User: The target is a Uma2 family endonuclease from a Terriglobia bacterium: MGVATLISLEEYLSTSYRPDRDYLEGEVIERNVGKRKHGYAQAEIATWFGSRKRQLHLQPLTELRLQVTPTRVRIPDLVIARIPIPDEEVFTHPPYLCIEIMSPDDTMANLQDRLDDYLAFGVPNIWVIDPWKFRGWTITPAGWSTTPDQIMRTADNSLAMPLADVLLP

The starting antibody Fv, numbered sequentially along each chain: VH: QVQLQQPGAELVKPGASVKLSCKASGYTFDDNDVHWVKQRPGHGLEWIGEIMPKFGMNNYNEKIQKKATLTADKSSSTAFMQLSSLTSEDSAVYYCARDDIDNYLDVWGAGTTVTVSS VL: DILLTQSPAILSVSPGERVSFSCRASQSVANLLHWYQQRTNGSPRLLIKYASKLHSGIPSRFSGSGSGTDFTLSINSVESEDIANYYCQQSLNYPKTFGSGTKLEIK

Backbone model:
Amino acid sequence: MGVATLISLEEYLSTSYRPDRDYLEGEVIERNVGKRKHGYAQAEIATWFGSRKRQLHLQPLTELRLQVTPTRVRIPDLVIARIPIPDEEVFTHPPYLCIEIMSPDDTMANLQDRLDDYLAFGVPNIWVIDPWKFRGWTITPAGWSTTPDQIMRTADNSLAMPLADVLLP
Amino acid sequence: QVQLQQPGAELVKPGASVKLSCKASGYTFDDNDVHWVKQRPGHGLEWIGEIMPKFGMNNYNEKIQKKATLTADKSSSTAFMQLSSLTSEDSAVYYCARDDIDNYLDVWGAGTTVTVSS
Amino acid sequence: DILLTQSPAILSVSPGERVSFSCRASQSVANLLHWYQQRTNGSPRLLIKYASKLHSGIPSRFSGSGSGTDFTLSINSVESEDIANYYCQQSLNYPKTFGSGTKLEIK
Repeated sequence: MGVATLISLEEYLSTSYRPDRDYLEGEVIERNVGKRKHGYAQAEIATWFGSRKRQLHLQPLTELRLQVTPTRVRIPDLVIARIPIPDEEVFTHPPYLCIEIMSPDDTMANLQDRLDDYLAFGVPNIWVIDPWKFRGWTITPAGWSTTPDQIMRTADNSLAMPLADVLLP
Repeated sequence: QVQLQQPGAELVKPGASVKLSCKASGYTFDDNDVHWVKQRPGHGLEWIGEIMPKFGMNNYNEKIQKKATLTADKSSSTAFMQLSSLTSEDSAVYYCARDDIDNYLDVWGAGTTVTVSS
Repeated sequence: DILLTQSPAILSVSPGERVSFSCRASQSVANLLHWYQQRTNGSPRLLIKYASKLHSGIPSRFSGSGSGTDFTLSINSVESEDIANYYCQQSLNYPKTFGSGTKLEIK
């Protein structure tokens, strides 16, 4: 896009986009178009958490706007929130877990910019999942940590999600 | 068409370091990961690690900790592996290989024979 | 680490015969098991991906089967150019691991 038209946060928040878009300092930013493996992983992860809702006291949410700063709004691929979930249509407080699902079209700069927003927002658990290469990482201020046994865990060790449960048929 | 070019041989002394190159051509370097595989004479294949040029990220075989360092230079479309503190057990052929988008190694270099001479 | 055990270490067959290579994993790798051929003085070449899918450009006499822990590579009519070592490789868990290899010899 050559010339961006800046809009106010109020206008962004009152606008429905299809698909929904990020907002960064007045700019409305398109997200990558999802592909089959991305959509598959998103649905299976949502189901994995949804089927364990009572056990974990966690609610998966998709297409949820997070206002990560007064001027920045992000839409993670999944948000996992503690039950009861906040009574807000746009979250202004960090959820328990944000999950980003990689696609071949991602750049490191764009992905890291999103992760940095979640870190600065105070999200305690941040996952990156690559359904093409069958791998995942946990993200902390110290950086990216591998998951050599292919089981995604949270910092408090309260849950373990095997990647095979959500990436394989 | 898709190729990974490796130098044929490296002769090094024990305790030294060597930096092996793997130059990619015929595809967009950032689109695929590069893996490194060791083969000692009379032994099978041992996975050393991988580098994701697009993200600058690495995964290593923990059994080879501190032996290998993987880097990539986008401007030359070249992946590198530095082997340090060499011993005779590091004498091997070292292959680089490209993983396809679907998690298997579809293109291999010809390998670099490293000889550590005491 | 996931151990891949290949048997036998050496297969010796006559031209035109059917041959099968066995790969057994120490734990399930689902279908994330791939087969490579390595001729003398050559680098490995991908033959079969995801246990059973023939890679582009590989002759149809090669086939693969299995899932979980038990996998088989087959050549339905062995040719002289098939003299090589054959390796299985799993990509489910880190570190990626290769099998011990099976050498194919032709009488």

Model: All structures and binding changes here are a computational model's predictions, not measurements.

User: In which direction do light-chain L32I and Y94P push binding?

Model: Nowhere; predicted binding stays put. Ile32 keeps the target's Phe134 but loses Leu168. Pro94, lacking a backbone NH, gives up tyrosine's backbone hydrogen bond with target Pro148 and touches only Gln150. The contacts don't explain why these losses are tolerated. The parent stays.

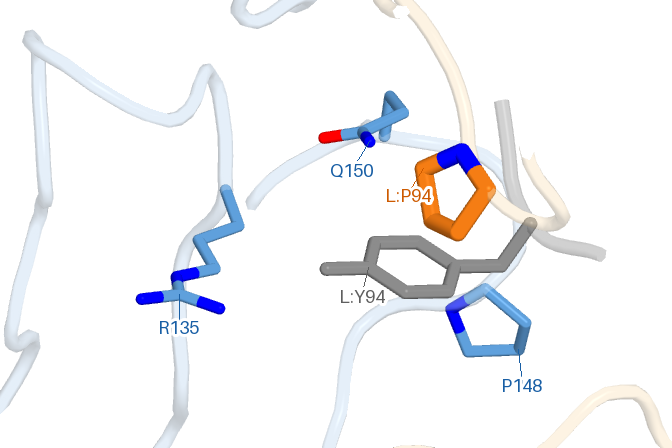
Light-chain Y94P near target Arg135, Pro148 and Gln150, with the old side chain gray, the new orange and target residues blue. Only one of the repeated predictions is pictured each time, with dashes for its possible hydrogen bonds; the discussion ignores those that don't recur across predictions.

User: Heavy-chain D33Y: keep or toss, binding-wise?

Model: Toss; predicted binding worsens greatly. Asp33 in CDR-H1 forms a salt bridge with target Arg135, which neutral tyrosine cannot do. The variant's placement is too uncertain to describe new contacts.

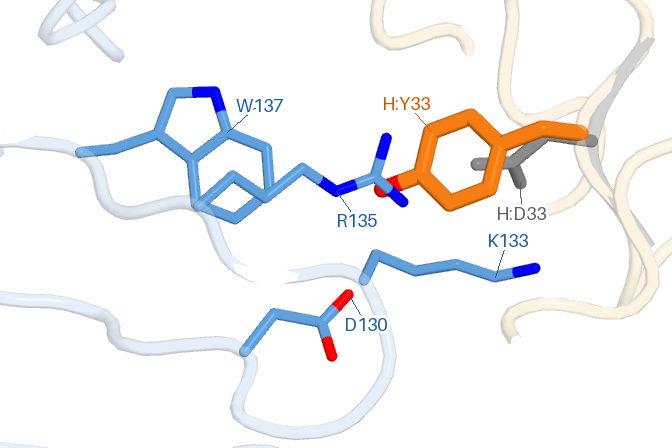
Heavy-chain D33Y overlaid on the parent's pose, near target Lys133, Arg135 and Trp137.

User: Would the antibody bind better or worse after heavy-chain M57L?

Model: Better, by prediction. Met57 in CDR-H2 rests against target Trp144, while Leu57 also reaches Trp137. Branched leucine may fit these aromatic rings more snugly. Although light-chain Tyr94 loses contact with target Arg135, this becomes the parent.

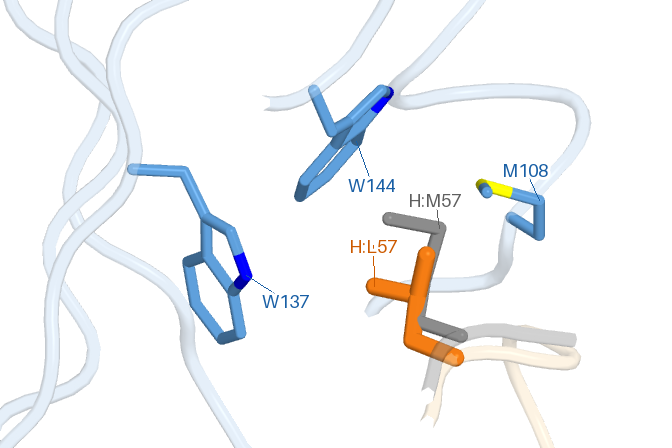
Heavy-chain M57L beside target Met108, Trp137 and Trp144.

User: What's the effect of heavy-chain F55R with I101W?

Model: Negative, as modelled. Arg55 keeps target Met102 and forms a salt bridge with Asp130, but loses phenylalanine's contact with Met108. Trp101 touches target Pro104 and Trp132, as isoleucine does. The antibody shifts, breaking the bridge from heavy-chain Asp33 to target Arg135, and the new contacts apparently don't compensate. Neither replacement is kept.

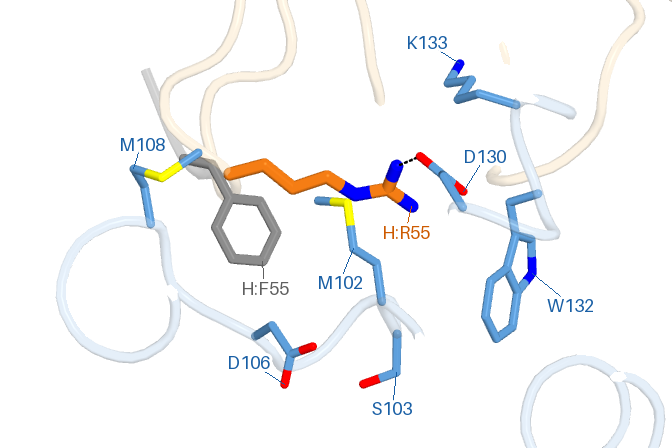
Heavy-chain F55R near target Met102, Met108 and Asp130, with the parent overlaid on the new pose.

User: Are heavy-chain M52I and light-chain L92M deleterious to binding?

Model: No; together they are predicted to be advantageous. Ile52 stays against target Arg135 but leaves Trp137. Met92 preserves leucine's contact with target Phe134 and its backbone hydrogen bond to Gln150. Nearby, heavy-chain Phe55 gains target Leu111, suggesting a closer hydrophobic fit. Both carry forward, their separate contributions unknown.

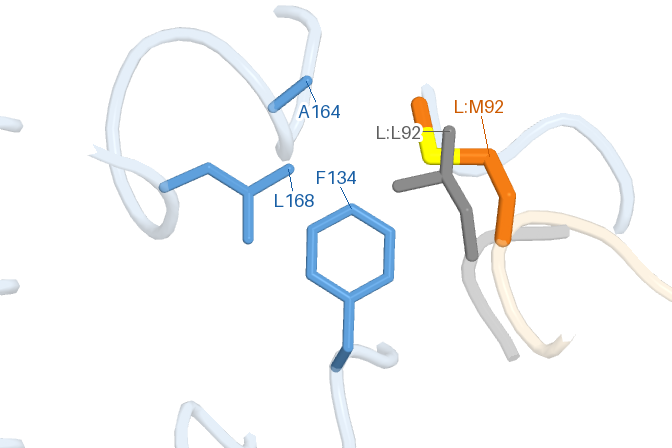
Light-chain L92M near target Phe134, Ala164 and Leu168.

User: Which way do heavy-chain F55G and light-chain L32I move binding?

Model: Downward, in the model. Phe55 lies against target Met102, Met108 and Leu111, whereas glycine only grazes Met108. Ile32 retains leucine's target partners, Phe134 and Leu168. The emptied hydrophobic patch is the likelier cause, though it isn't tested alone. The parent stands.

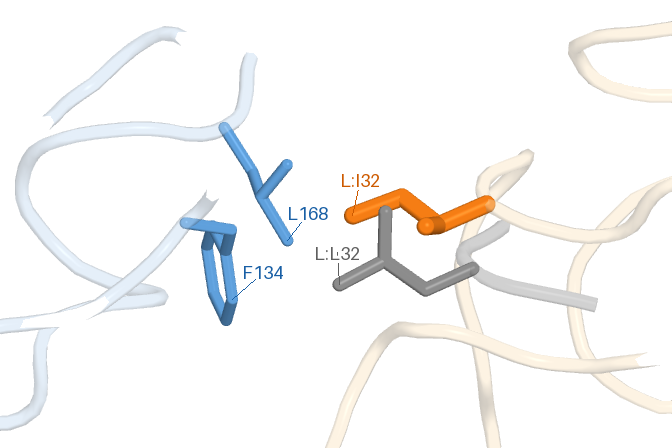
Light-chain L32I beside target Phe134 and Leu168.

User: Keep or toss heavy-chain N32H with I101Q?

Model: Keep both; predicted binding improves. His32, like asparagine, only brushes target Lys133. In CDR-H3, Gln101 leans on target Trp132 where isoleucine meets Pro104. Neighboring Asp102 gains a backbone hydrogen bond with Trp132, while the loop loses hydrogen bonds to Lys133. That rearrangement may help, but neither replacement can take sole credit.

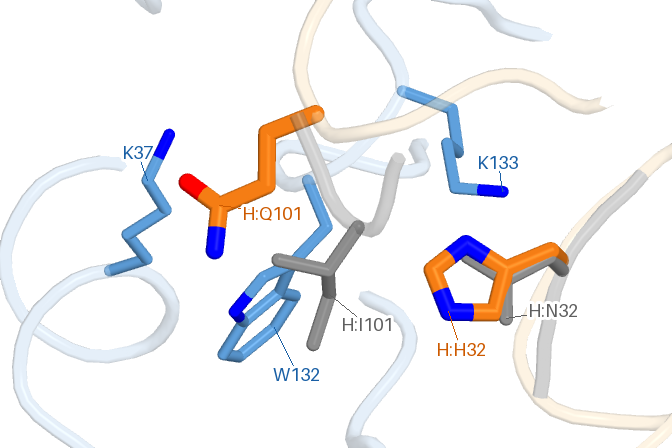
Heavy-chain I101Q and N32H near target Lys37, Trp132 and Lys133, with the parent overlaid on the new pose.

User: Better or worse after heavy-chain L57M and D102Q?

Model: Worse, the prediction says, so both are dropped. Gln102 loses aspartate's charge and its backbone hydrogen bond with target Trp132. Met57 undoes an earlier favorable replacement, yet still touches target Trp137 and Trp144, so leucine's advantage may lie in shape rather than reach. Either change could contribute.

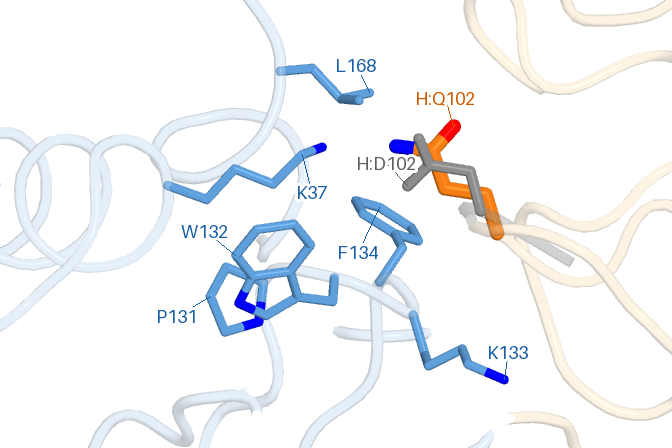
Heavy-chain D102Q near target Lys37, Trp132 and Lys133.

User: What does heavy-chain D33Y do on the current parent?

Model: Negative, and strongly so in the prediction. Asp33 now forms salt bridges with target Lys133 and Arg135. Tyr33 lies against Arg135 and hydrogen-bonds to it, but offers no charge, and heavy-chain Ile52 loses its contacts with target Arg135 and Trp137. This basic spot seems to need a small acidic partner, so Asp33 stays.

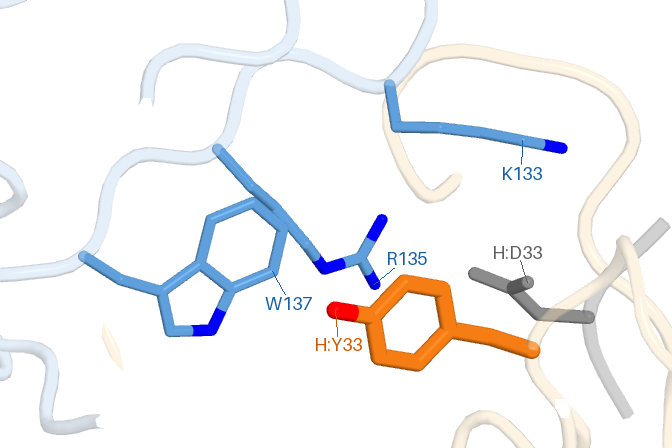
Heavy-chain D33Y beside target Lys133, Arg135 and Trp137.

User: Do light-chain A30Y and L32Y harm binding?

Model: Yes, the predicted harm is large. In CDR-L1, Tyr30 reaches target Ala164 and Leu168, where alanine only skims Leu168. Tyr32 keeps leucine's target contacts, Phe134 and Leu168. However, heavy-chain Gln101 and Asp102 lose their hold on target Trp132, so the added bulk may unseat CDR-H3. Both are discarded.

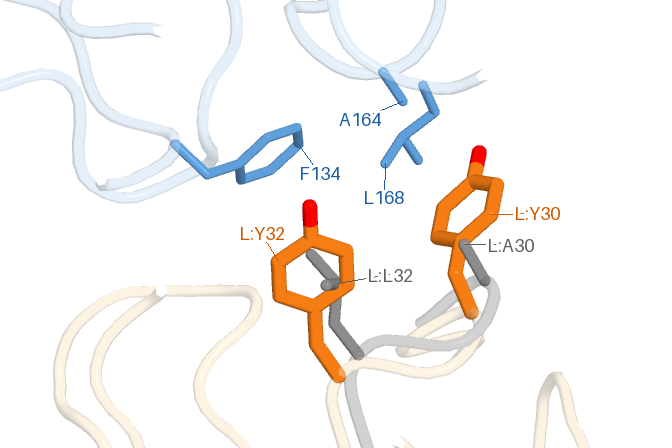
Light-chain L32Y and A30Y near target Phe134, Ala164 and Leu168.

User: In which direction do heavy-chain F55L and N103P push binding?

Model: Upward, as computed. Leu55 keeps target Met102 and Met108 and trades Leu111 for Trp137 and Trp144. Pro103 settles against target Lys133, which asparagine hardly reaches, and may stiffen CDR-H3. These gains plausibly outweigh that loop's lost contacts with target Trp132. The pair joins the parent.

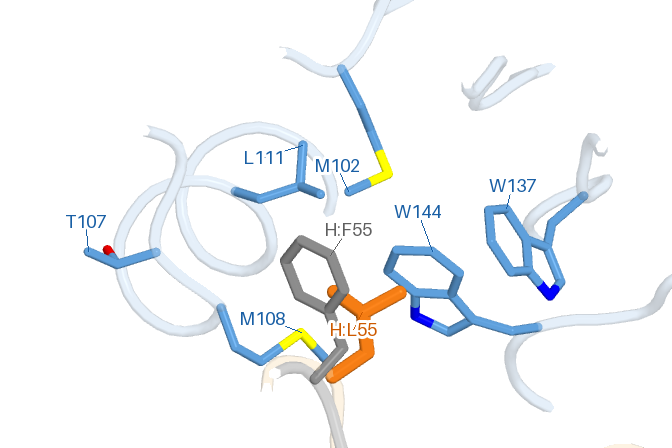
Heavy-chain F55L among target Met102, Met108, Leu111, Trp137 and Trp144.

User: Heavy-chain D30T with light-chain A30S: keep or toss?

Model: Either; predicted binding is essentially unaffected. Heavy-chain position 30 has no lasting target contact as aspartate or threonine, and light-chain Ser30 brushes target Leu168 just as alanine does. The parent is retained.

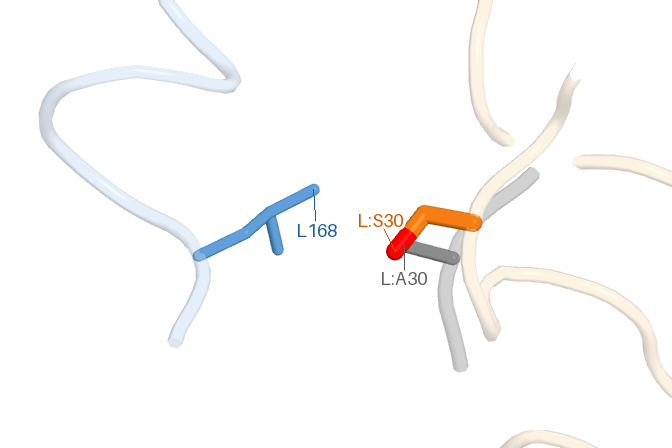
Light-chain A30S near target Leu168.

User: Would binding be better or worse after light-chain S52N?

Model: Neither; it is expected to be similar. This CDR-L2 position makes no consistent target contact with either polar side chain. Heavy-chain Gln101 picks up target Pro104, with no evident benefit. Ser52 stays.

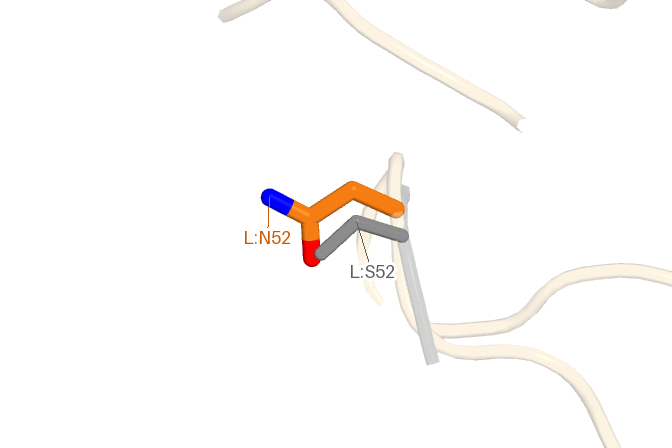
Light-chain S52N, with no target residue close enough to draw.

User: And the effect of light-chain A30S and S52N together?

Model: Neutral, by prediction. Ser30 remains at the fringe of target Leu168, and Asn52 still finds no steady partner. Neither is adopted.

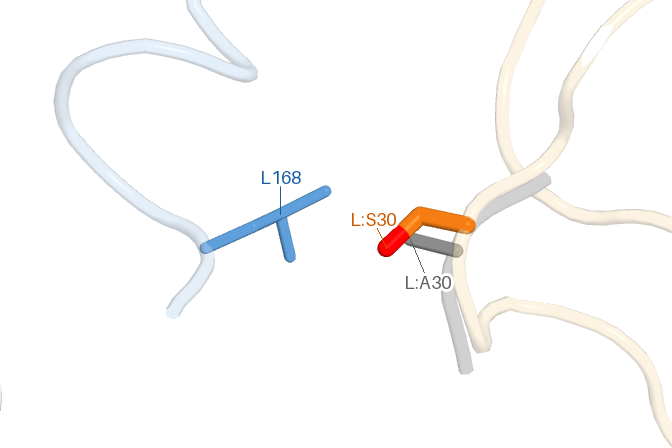
Light-chain A30S beside target Leu168.

User: Is heavy-chain Q101E with light-chain A30S deleterious?

Model: No, it is modelled as neutral. Glu101, like glutamine, only grazes target Pro104, Trp132 and Lys133, and its charge yields no salt bridge. Ser30 again just skims target Leu168. The parent is unchanged.

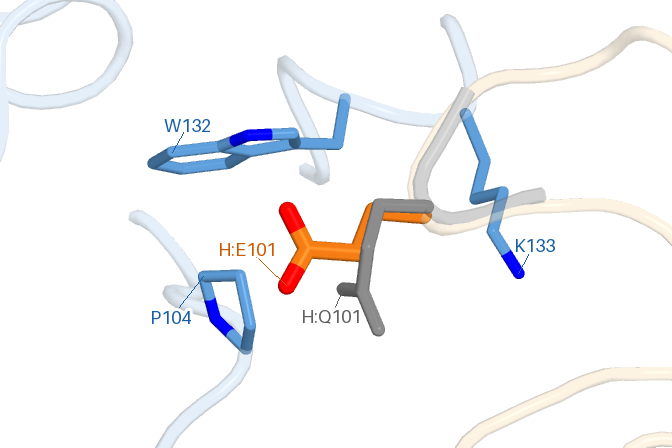
Heavy-chain Q101E near target Pro104, Trp132 and Lys133.

User: Which way do heavy-chain L55R and P103F move binding?

Model: Sharply downward, in the prediction, and the antibody binds in a different pose. Arg55 abandons leucine's hydrophobic patch for target Asp130 and Trp132. Phe103 leaves target Lys133 and takes over much of that patch, at Met108, Trp137 and Trp144. Both variants containing Arg55 gain the Asp130 salt bridge yet move and fare worse, though each carries another replacement. Neither change is kept.

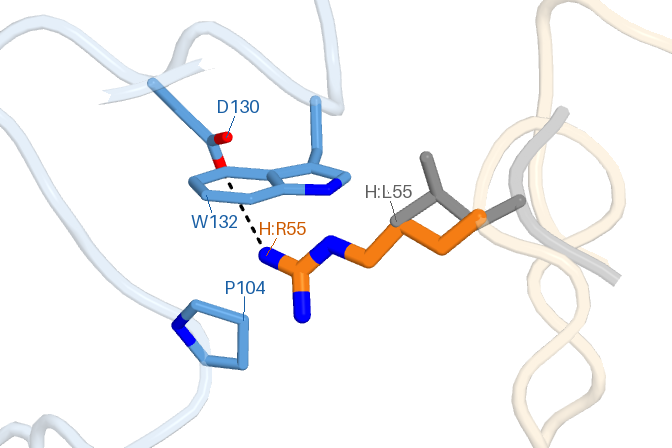
Heavy-chain L55R near target Pro104, Asp130 and Trp132, with the parent overlaid on the new pose.

User: Which design is best overall?

Model: The one carrying heavy-chain N32H, M52I, F55L, M57L, I101Q and N103P with light-chain L92M. It has a confidently modelled interface and is predicted to bind far better than the start: VH: QVQLQQPGAELVKPGASVKLSCKASGYTFDDHDVHWVKQRPGHGLEWIGEIIPKLGLNNYNEKIQKKATLTADKSSSTAFMQLSSLTSEDSAVYYCARDDQDPYLDVWGAGTTVTVSS VL: DILLTQSPAILSVSPGERVSFSCRASQSVANLLHWYQQRTNGSPRLLIKYASKLHSGIPSRFSGSGSGTDFTLSINSVESEDIANYYCQQSMNYPKTFGSGTKLEIK

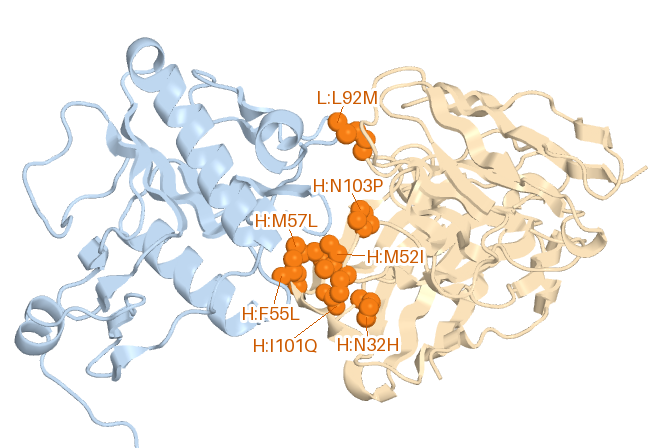
The final complex, with the target pale blue, the antibody pale orange and side chains that differ from the start as orange spheres.

User: What does this target want from a binder?

Model: The predictions favor acidic side chains facing its basic residues: heavy-chain Asp33 against Lys133 and Arg135, Glu50 against Arg135, Asp99 against Lys133, and Asp102 against Lys37. The evidence is clearest for Asp33.

They also favor medium-sized hydrophobic side chains. Heavy-chain Leu55 and Leu57 cover the target patch of Met102, Met108, Trp137 and Trp144, while Ile52 and Pro103 rest on target Arg135 and Lys133. Light-chain Leu32 and Met92 cover target Phe134 and Leu168. Light-chain Tyr94 meets target Pro148 and Gln150, but appears more replaceable.

The predictions argue against tyrosine at heavy-chain 33 and, less directly, against arginine or glycine at heavy-chain 55 and paired tyrosines at light-chain 30 and 32. Small polar replacements at the margins offer no predicted gain.